# A nanobody interface with the tRNA-binding domain of phenylalanine–tRNA ligase

The target is the tRNA-binding domain of the phenylalanine–tRNA ligase beta subunit from Campylobacter jejuni: LKAPDKVVVGYVKEKIKHENSDKLSICQVDIGSETLQIVCGAANVDAGQFVAVATKGAIMPNGMEIKEAKLRGVDSCGMLCSSLELGFEKINEGIMLLDESIGKLELGRPLN

The starting binder is a nanobody of 124 residues: QVQLQESGGGLVQPGSSLRLSCAASGFDFDGIIMHWVRQAPGKGPEWVSSINGETGTINYATSVKGRFSISRDNPSKTLYLQMNSLRPEDSAVYYCAATEGGPLFLSLEELDYRGQGTQVTVSS

Computed backbone of the complex, before any changes:
């Protein structure tokens, strides 16, 4: 598995509904060294998931740089990635969920 | 009801410029991320550019960086794409699109809202 630099394993500790949107969730995502607040619009995000986290400064295969964002008034400090966004084939709807098929799920471990 | 209506496409020669417009209604334009996505015949959709309505943060695909410029006018709820130095490979249907966040998928069916598209053809 080869992902862009600065994409790491994370764990969704908490997910709450964004008060100003029917689609957005505000997620607290543990990447080992810190917990990041990330706003996510994918229908499949939930607490208890291991996820691919593009941290600030990551350059996605299509050229998009991950920057601090504000989504409906709430700060978002990264992106929870789909397989397509990481440059892989589409394997499911929504964000890519990680399991031990990629090896040990150590938080903060780079996926490059 | 959400509507996105693109305009400004046409047939132009290589090296020309075009400015696309997208009129938006029926949603909170100011609080959403707006995108341009294009699709050439026989190819999958290609993300072109995005602009965050709250922060003004802009991103471009590598293929268009330095040639295309995205902008928005929140009062008129209009998104723009200035396309300079057009090349034959830029020929496509260009779609205005919106997402409320989350992963950016390349499939047009996975965008929260999109328009019907405007054709851009760059040919000698």

In the starting model, the binder's CDR1 and CDR2 loops meet target K70, L71 and R72, while its framework lies against target N62 and M64. CDR3 spans a broader area that includes target S21, L24 and a helix carrying L84 and E85. Residues are numbered sequentially along each chain, not by an antibody convention.

Every structure here, and the effect of every sequence change, is inferred from computer prediction rather than measured. Each round makes one or two swaps in the parent sequence, meaning the best design so far, and only a variant that ranks higher replaces it.

## The edge formed by target K70 to G73

Round 1 tests E100G in CDR3. Binder E100 forms a salt bridge with target R72, hydrogen-bonds to target S21 and rests against target L24. One would expect the variant to bind more weakly than the parent sequence, which is kept. The model cannot place it with confidence, so its contacts are unknown. Glycine has no side chain, and the loss of both charge and reach is the likely cost.

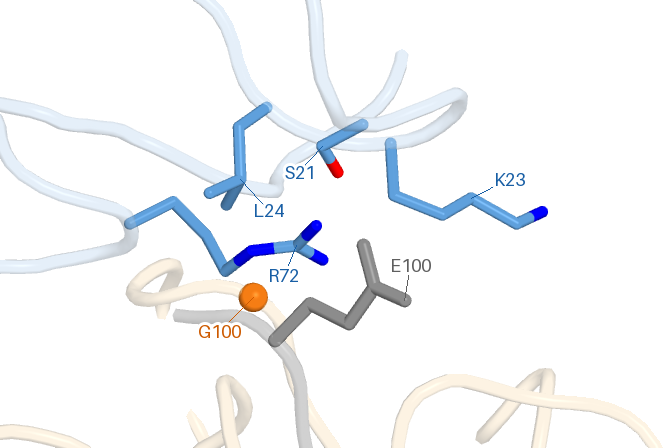
E100G beside target S21, K23, L24 and R72, with the old side chain in gray, the new residue in orange and the target's residues in blue. Only one of the repeated predictions is pictured each time, with dashes for its possible hydrogen bonds; the description keeps to bonds found in a majority of the models.

Round 2 makes N52R in CDR2, where the asparagine hydrogen-bonds to the backbone of target K70. The prediction is a far looser binder, and the swap is dropped. No reliable arrangement of the complex emerges. A bond to the target's backbone implies a close approach, which may leave too little room for a long, charged arginine.

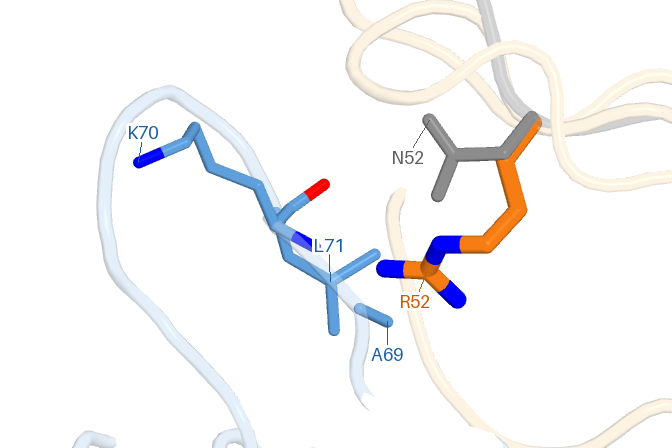
N52R, laid onto the earlier design's pose, with target A69, K70 and L71.

Round 3 tries E54L, also in CDR2. The glutamate lies against target L71 and R72 and hydrogen-bonds to the backbone of target R72 and G73. If E54L is engineered into this binder, the target is predicted to find it a looser partner, so the parent sequence stands. The variant's placement is uncertain. Leucine could supply nonpolar contact, but its side chain cannot accept hydrogen bonds, which probably matters at this target loop.

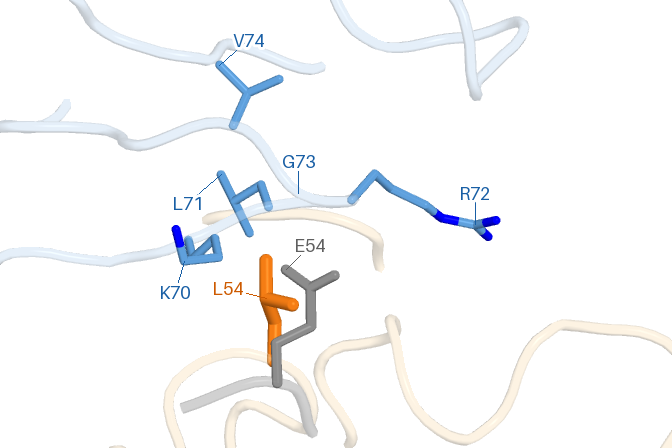
E54L, laid onto the earlier design's pose, with target K70 through V74.

## The CDR3 tip and the neighbouring loops

Round 4 introduces P103N in CDR3, where the proline touches target A42, S82 and I95. With P103N, the modelled complex seems more tightly bound, and the variant becomes the parent sequence. N103 sits against target M79 and hydrogen-bonds to the backbone of target L80. An amide can pair with exposed backbone groups on a strand, as a proline ring cannot, and this plausibly explains the gain.

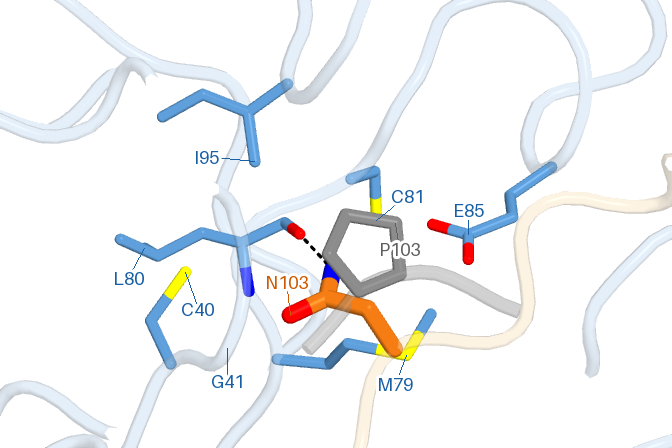
P103N among target C40, G41, M79, L80, E85 and I95.

Round 5 combines G31L+N59D. G31 in CDR1 only grazes target R72, while N59 in CDR2 contacts target M64 and hydrogen-bonds to the backbone of target E65. One would expect this variant to bind more tightly than the parent sequence, and both swaps are carried forward.

L31 now leans on target R72, and D59 keeps the backbone bond but leaves target M64. Binder E54, L106 and E110 gain contact with target K70, E85 and E93, respectively, while binder L104 loses target M64. Added cover for the arginine may help, but neither swap is tested alone, so neither can take the credit.

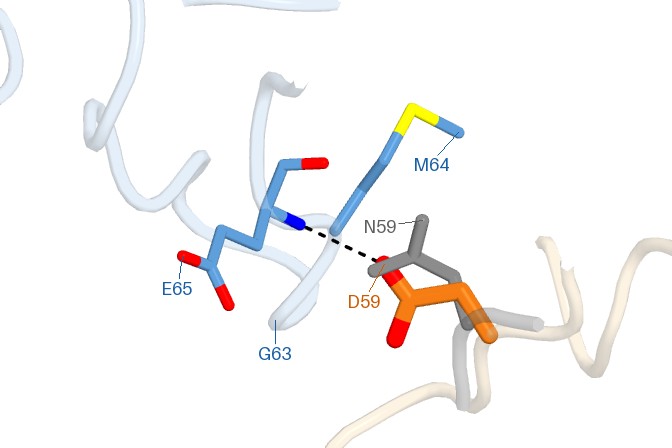
N59D beside target G63, M64 and E65.

Round 6 tests T57I in CDR2, at a threonine that lightly brushes target K67. The computed result is a much looser binder, and threonine stays. I57 finds no lasting contact. Binder D59 gains a salt bridge to target K67, among other shifts, but binder D59, T62 and E100 lose their hydrogen bonds to target E65, N62 and S21, respectively. The larger, nonpolar side chain may alter how the whole binder sits, although its own contacts do not explain so large an effect.

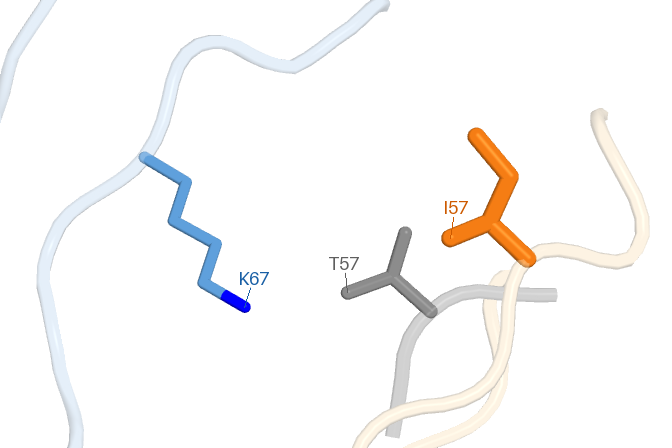
T57I beside target K67.

## Around the target helix at L84 and E85

Round 7 makes L104G in CDR3, where the leucine's backbone hydrogen-bonds to target E85. With this swap built in, the target is expected to find the binder a far looser partner, and the parent sequence is retained. G104 only skims target M64, M79 and E85. Binder N103 loses its hold on target E85 and binder L31 leaves target R72, although binder E109 gains a salt bridge to target K90. Glycine probably makes the loop too flexible to keep its neighbours in position.

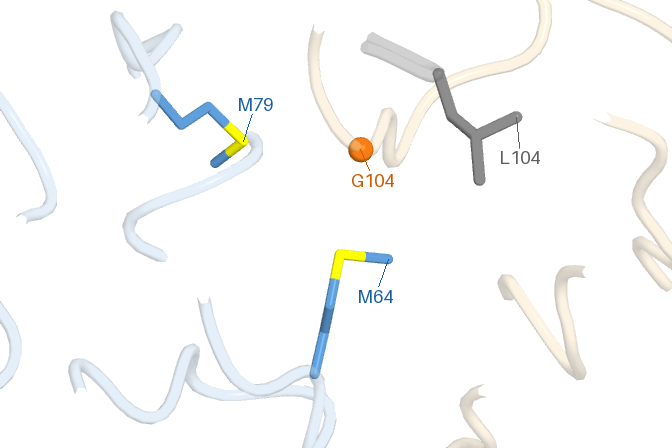
L104G with target M64 and M79, the old binder laid onto the new pose.

Round 8 tries L106H, at a CDR3 leucine that rests on target L84 and E85. With L106H, the predicted complex seems much more loosely bound, so the swap is set aside. H106 keeps only the contact with target L84. Binder N103 loses its bond to target L80, and binder F105 loses target A42 and E85. A flat, polar ring appears to support this part of the loop less well than leucine does.

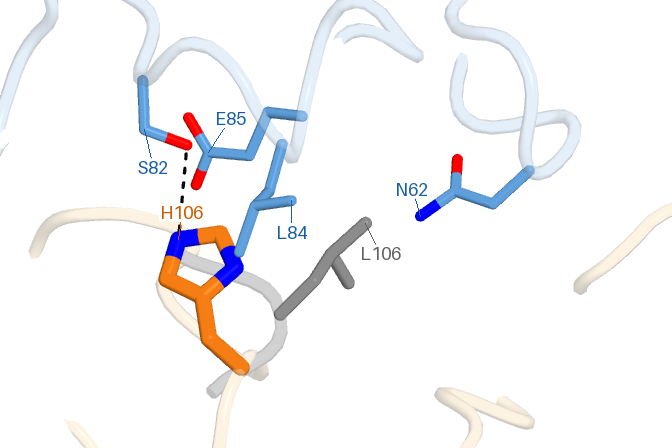
L106H near target N62, S82, L84 and E85.

Round 9 pairs T55P+E110R. T55 in CDR2 makes marginal contact with target K70. E110 in CDR3 lies against the like-charged target E93 and hydrogen-bonds to the backbone of target G94. One would expect the pair to bind far more weakly than the parent sequence, and neither swap is kept. The model offers no dependable placement. Reversing a charge beside a glutamate looks attractive, but arginine may not fit, or proline may distort CDR2, and this round cannot separate the two.

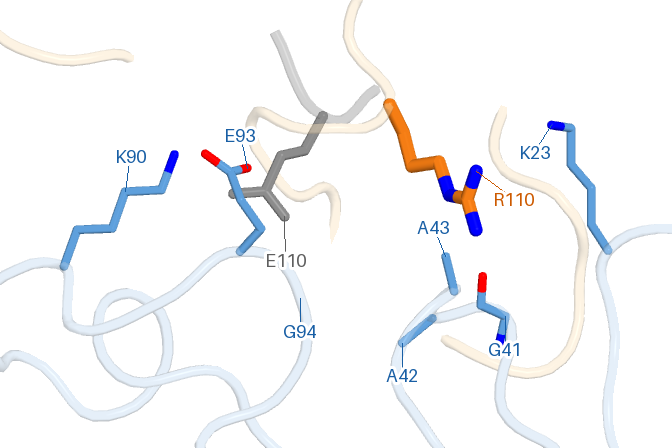
E110R, laid onto the earlier design's pose, with target K23, A42, K90, E93 and G94.

Round 10 tests L106V, again replacing the leucine that lies on target L84 and E85. The variant is predicted to be a far looser binder, and leucine remains. V106 has no stable contact with the target. Binder L104 and F105 pick up contacts, but binder D59, E100 and N103 each give some up. Valine is nonpolar but shorter, so this result and L106H together suggest that the position needs leucine's reach and shape.

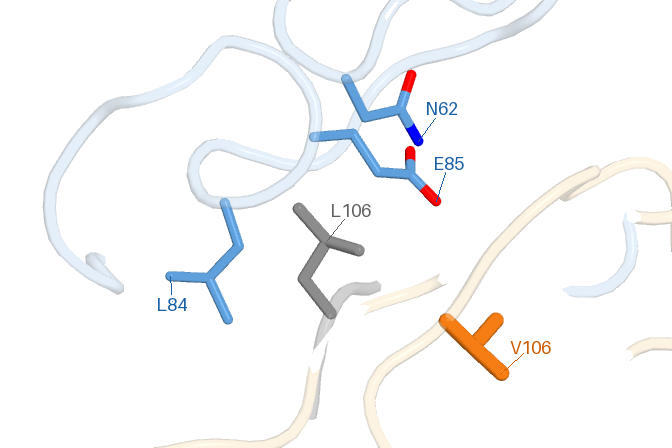
L106V near target N62, L84 and E85.

## Target R72 and the methionine patch

Round 11 makes I32Y in CDR1, where the isoleucine has no consistent target contact. If I32Y is engineered into the binder, the target is predicted to find it a tighter partner, and the swap joins the parent sequence. Y32 both lies against target R72 and hydrogen-bonds to it. Binder I58 and D59 also engage target K67, while binder N103 and F105 shed some packing. Tyrosine likely suits the arginine because it offers a broad ring and a polar hydroxyl together.

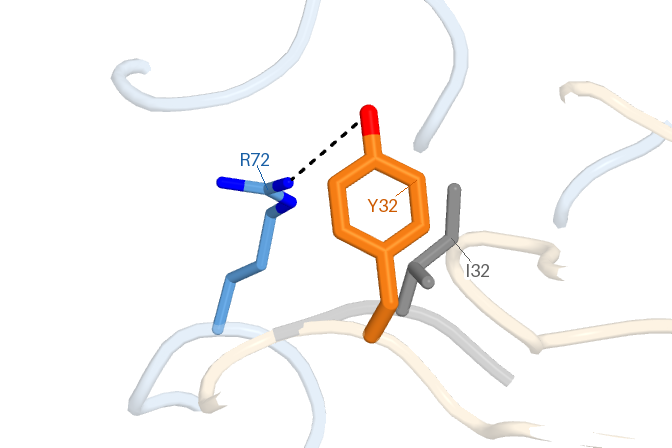
I32Y beside target R72.

Round 12 tests L104Q in CDR3. In the current parent sequence, the leucine nestles among target M60, M64, M79 and E85, with its backbone bonded to that glutamate. With L104Q, the modelled complex seems more tightly bound, and this swap is carried forward.

Q104 keeps these contacts except target M60 and adds a hydrogen bond to target N62. Binder T57 and N103 also settle against target K67 and E85, respectively. Glutamine apparently preserves the bulk that glycine lacks while reaching a polar partner at the rim of the patch.

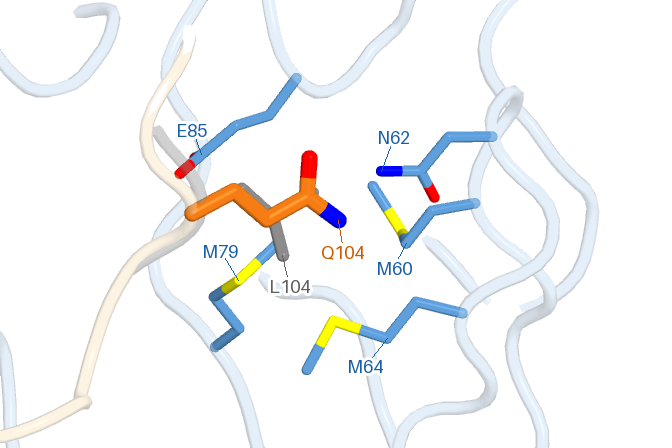
L104Q among target M60, N62, M64, M79 and E85.

Round 13 makes N103D. The binder's asparagine now hydrogen-bonds to the backbone of target G41 and L80, and both touches and bonds to target E85. One would expect the variant to bind far more weakly than the parent sequence, so asparagine stays. D103 makes only glancing contact with target M79, L80 and E85, and binder Q104 loses its bond to target N62. Aspartate has nearly the same shape, which points to chemistry as the cause: its side chain cannot donate hydrogen bonds, and it brings negative charge near target E85.

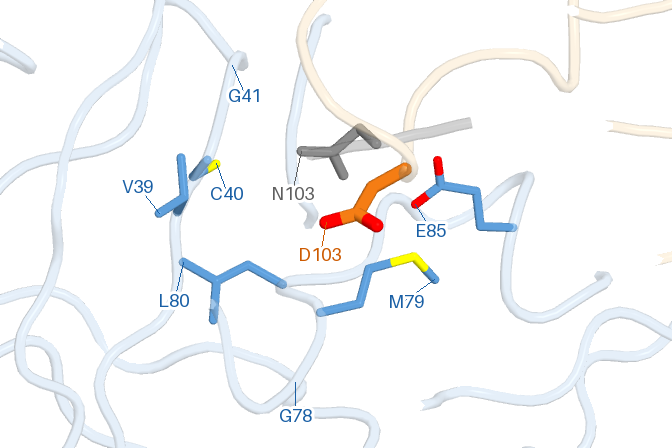
N103D among target V39, C40, G41, M79, L80 and E85.

Round 14 tries G101F in CDR3, at a glycine just within reach of target L24, G41 and L71. The computed outcome is a much looser binder, and glycine is kept. F101 does press against target L24 and G41, but binder D28 loses its salt bridge to target R72, and binder E54 leaves target K70 and L71. The ring may act as a wedge, gaining local contact while lifting CDR1 and CDR2 away.

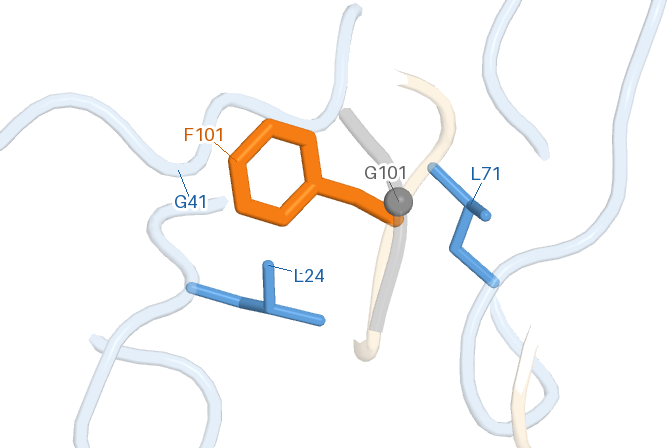
G101F with target L24, G41 and L71.

## The charged side chains of target R72, K67 and E85

Round 15 tests D28E in CDR1, where the aspartate forms a salt bridge with target R72. With this swap built in, the target is expected to find the binder an essentially unchanged partner, so the parent sequence keeps D28. E28 makes the same salt bridge, suggesting that the position tolerates either length of acidic side chain.

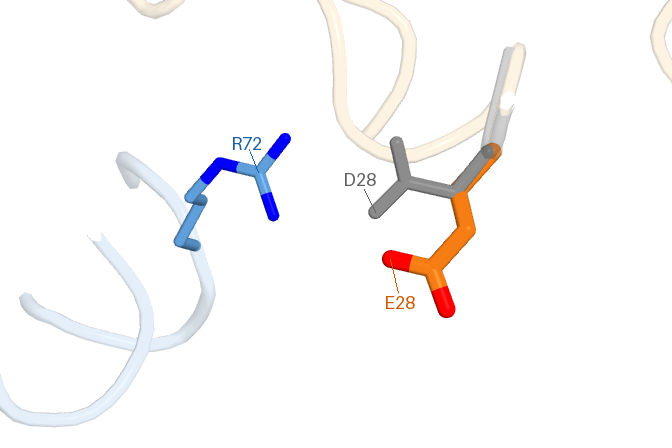
D28E beside target R72.

Round 16 combines T57Y+I58Y in CDR2. Binder T57 rests on target K67, and the backbone of binder I58 hydrogen-bonds to the same lysine. With both swaps, the predicted complex seems far more loosely bound, and they are discarded. No trustworthy placement is found. Two large rings may crowd this edge, in keeping with the result for T57I, but the effect cannot be assigned to either one.

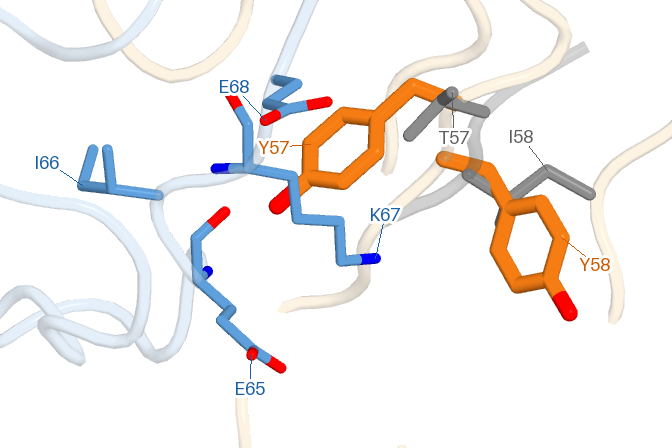
T57Y+I58Y, laid onto the earlier design's pose, with target E65, I66, K67 and E68.

Round 17 makes Y32E, replacing the CDR1 tyrosine that covers and hydrogen-bonds to target R72. One would expect this variant to bind much more weakly than the parent sequence, and tyrosine stays. E32 forms a salt bridge with target R72, yet binder I33 and E54 lose target L71, and binder N52 loses its bond to target K70. Binder D28 and E100 already pair with this arginine in the parent sequence, so another acid probably adds less than the ring it replaces.

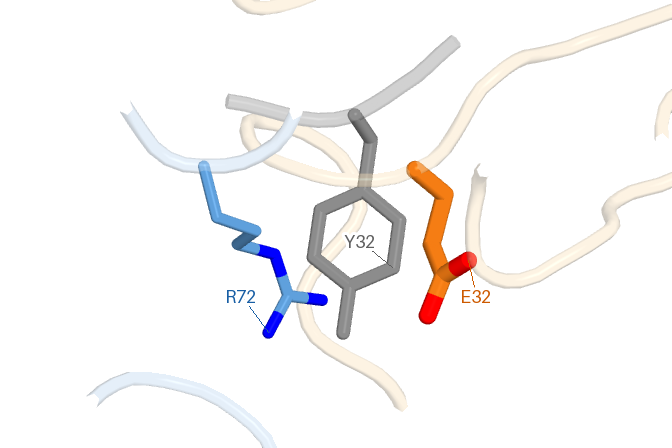
Y32E beside target R72.

Round 18 tests N103T+Q104L in CDR3. N103 hydrogen-bonds to target G41, L80 and E85, while Q104 bonds to target N62 and lies against target M64, M79 and E85. The prediction is a looser binder, and the parent sequence stands. T103 simply rests on target G41. L104 retains target M79 and E85 but lacks target N62 and M64. Lost amide hydrogen bonds are a plausible cause. Round 12 already favors glutamine over leucine, but the threonine's share is not isolated.

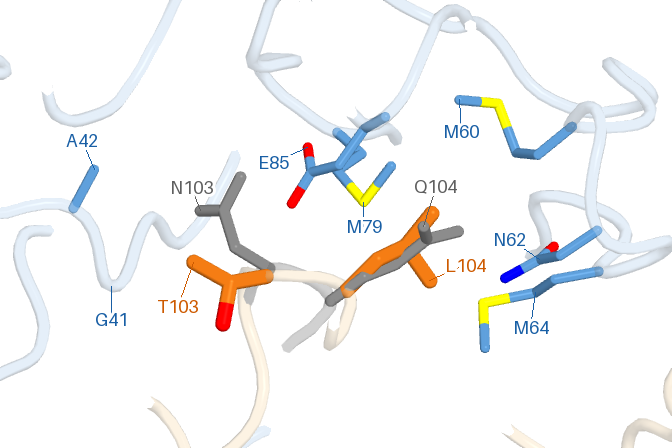
N103T+Q104L with target G41, A42, M60, N62, M64, M79 and E85.

## The interface as a whole

The highest-ranked design is the variant from round 12, which carries G31L+I32Y+N59D+P103N+L104Q. It is predicted to bind far more tightly than the starting nanobody, and its interface is modelled with confidence, although whether it really binds is unknown.

Its sequence is: QVQLQESGGGLVQPGSSLRLSCAASGFDFDLYIMHWVRQAPGKGPEWVSSINGETGTIDYATSVKGRFSISRDNPSKTLYLQMNSLRPEDSAVYYCAATEGGNQFLSLEELDYRGQGTQVTVSS

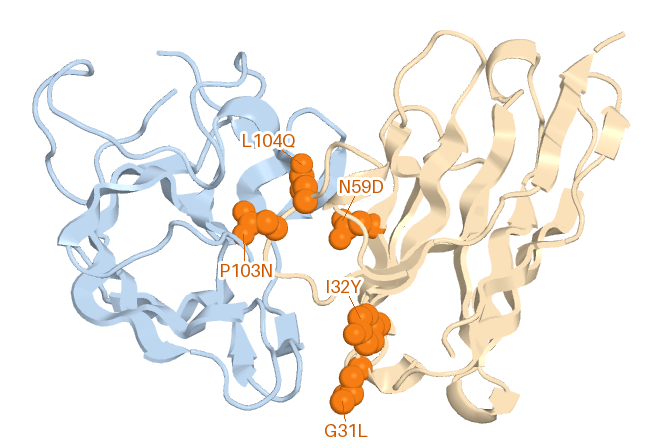
The whole final complex, with the target in pale blue, the binder in pale orange and the side chains that differ from the start as orange spheres.

Around target R72, the predictions favor a mixture of charge and surface contact: glutamate at binder positions 54 and 100, either acid at 28, and tyrosine at 32. Along target E65 to K70, they favor compact polar side chains, with asparagine at binder position 52 and threonine at 57. Binder L31 and D59 are supported only as a pair.

In CDR3, the predictions favor neutral amides: asparagine at 103 to bond with the target's backbone and E85, and glutamine at 104 to lie across the methionines and reach target N62. They also favor leucine at 106 against the target helix, and glycine over a large ring at 101.

The changes they disfavor in the binder are added bulk at 52, 57 or 101, an acid at 32 or 103, leucine at 54, glycine at 100 or 104, and a shorter or polar side chain at 106. A new local contact counts for little in these models when it comes with lost contacts elsewhere in the interface.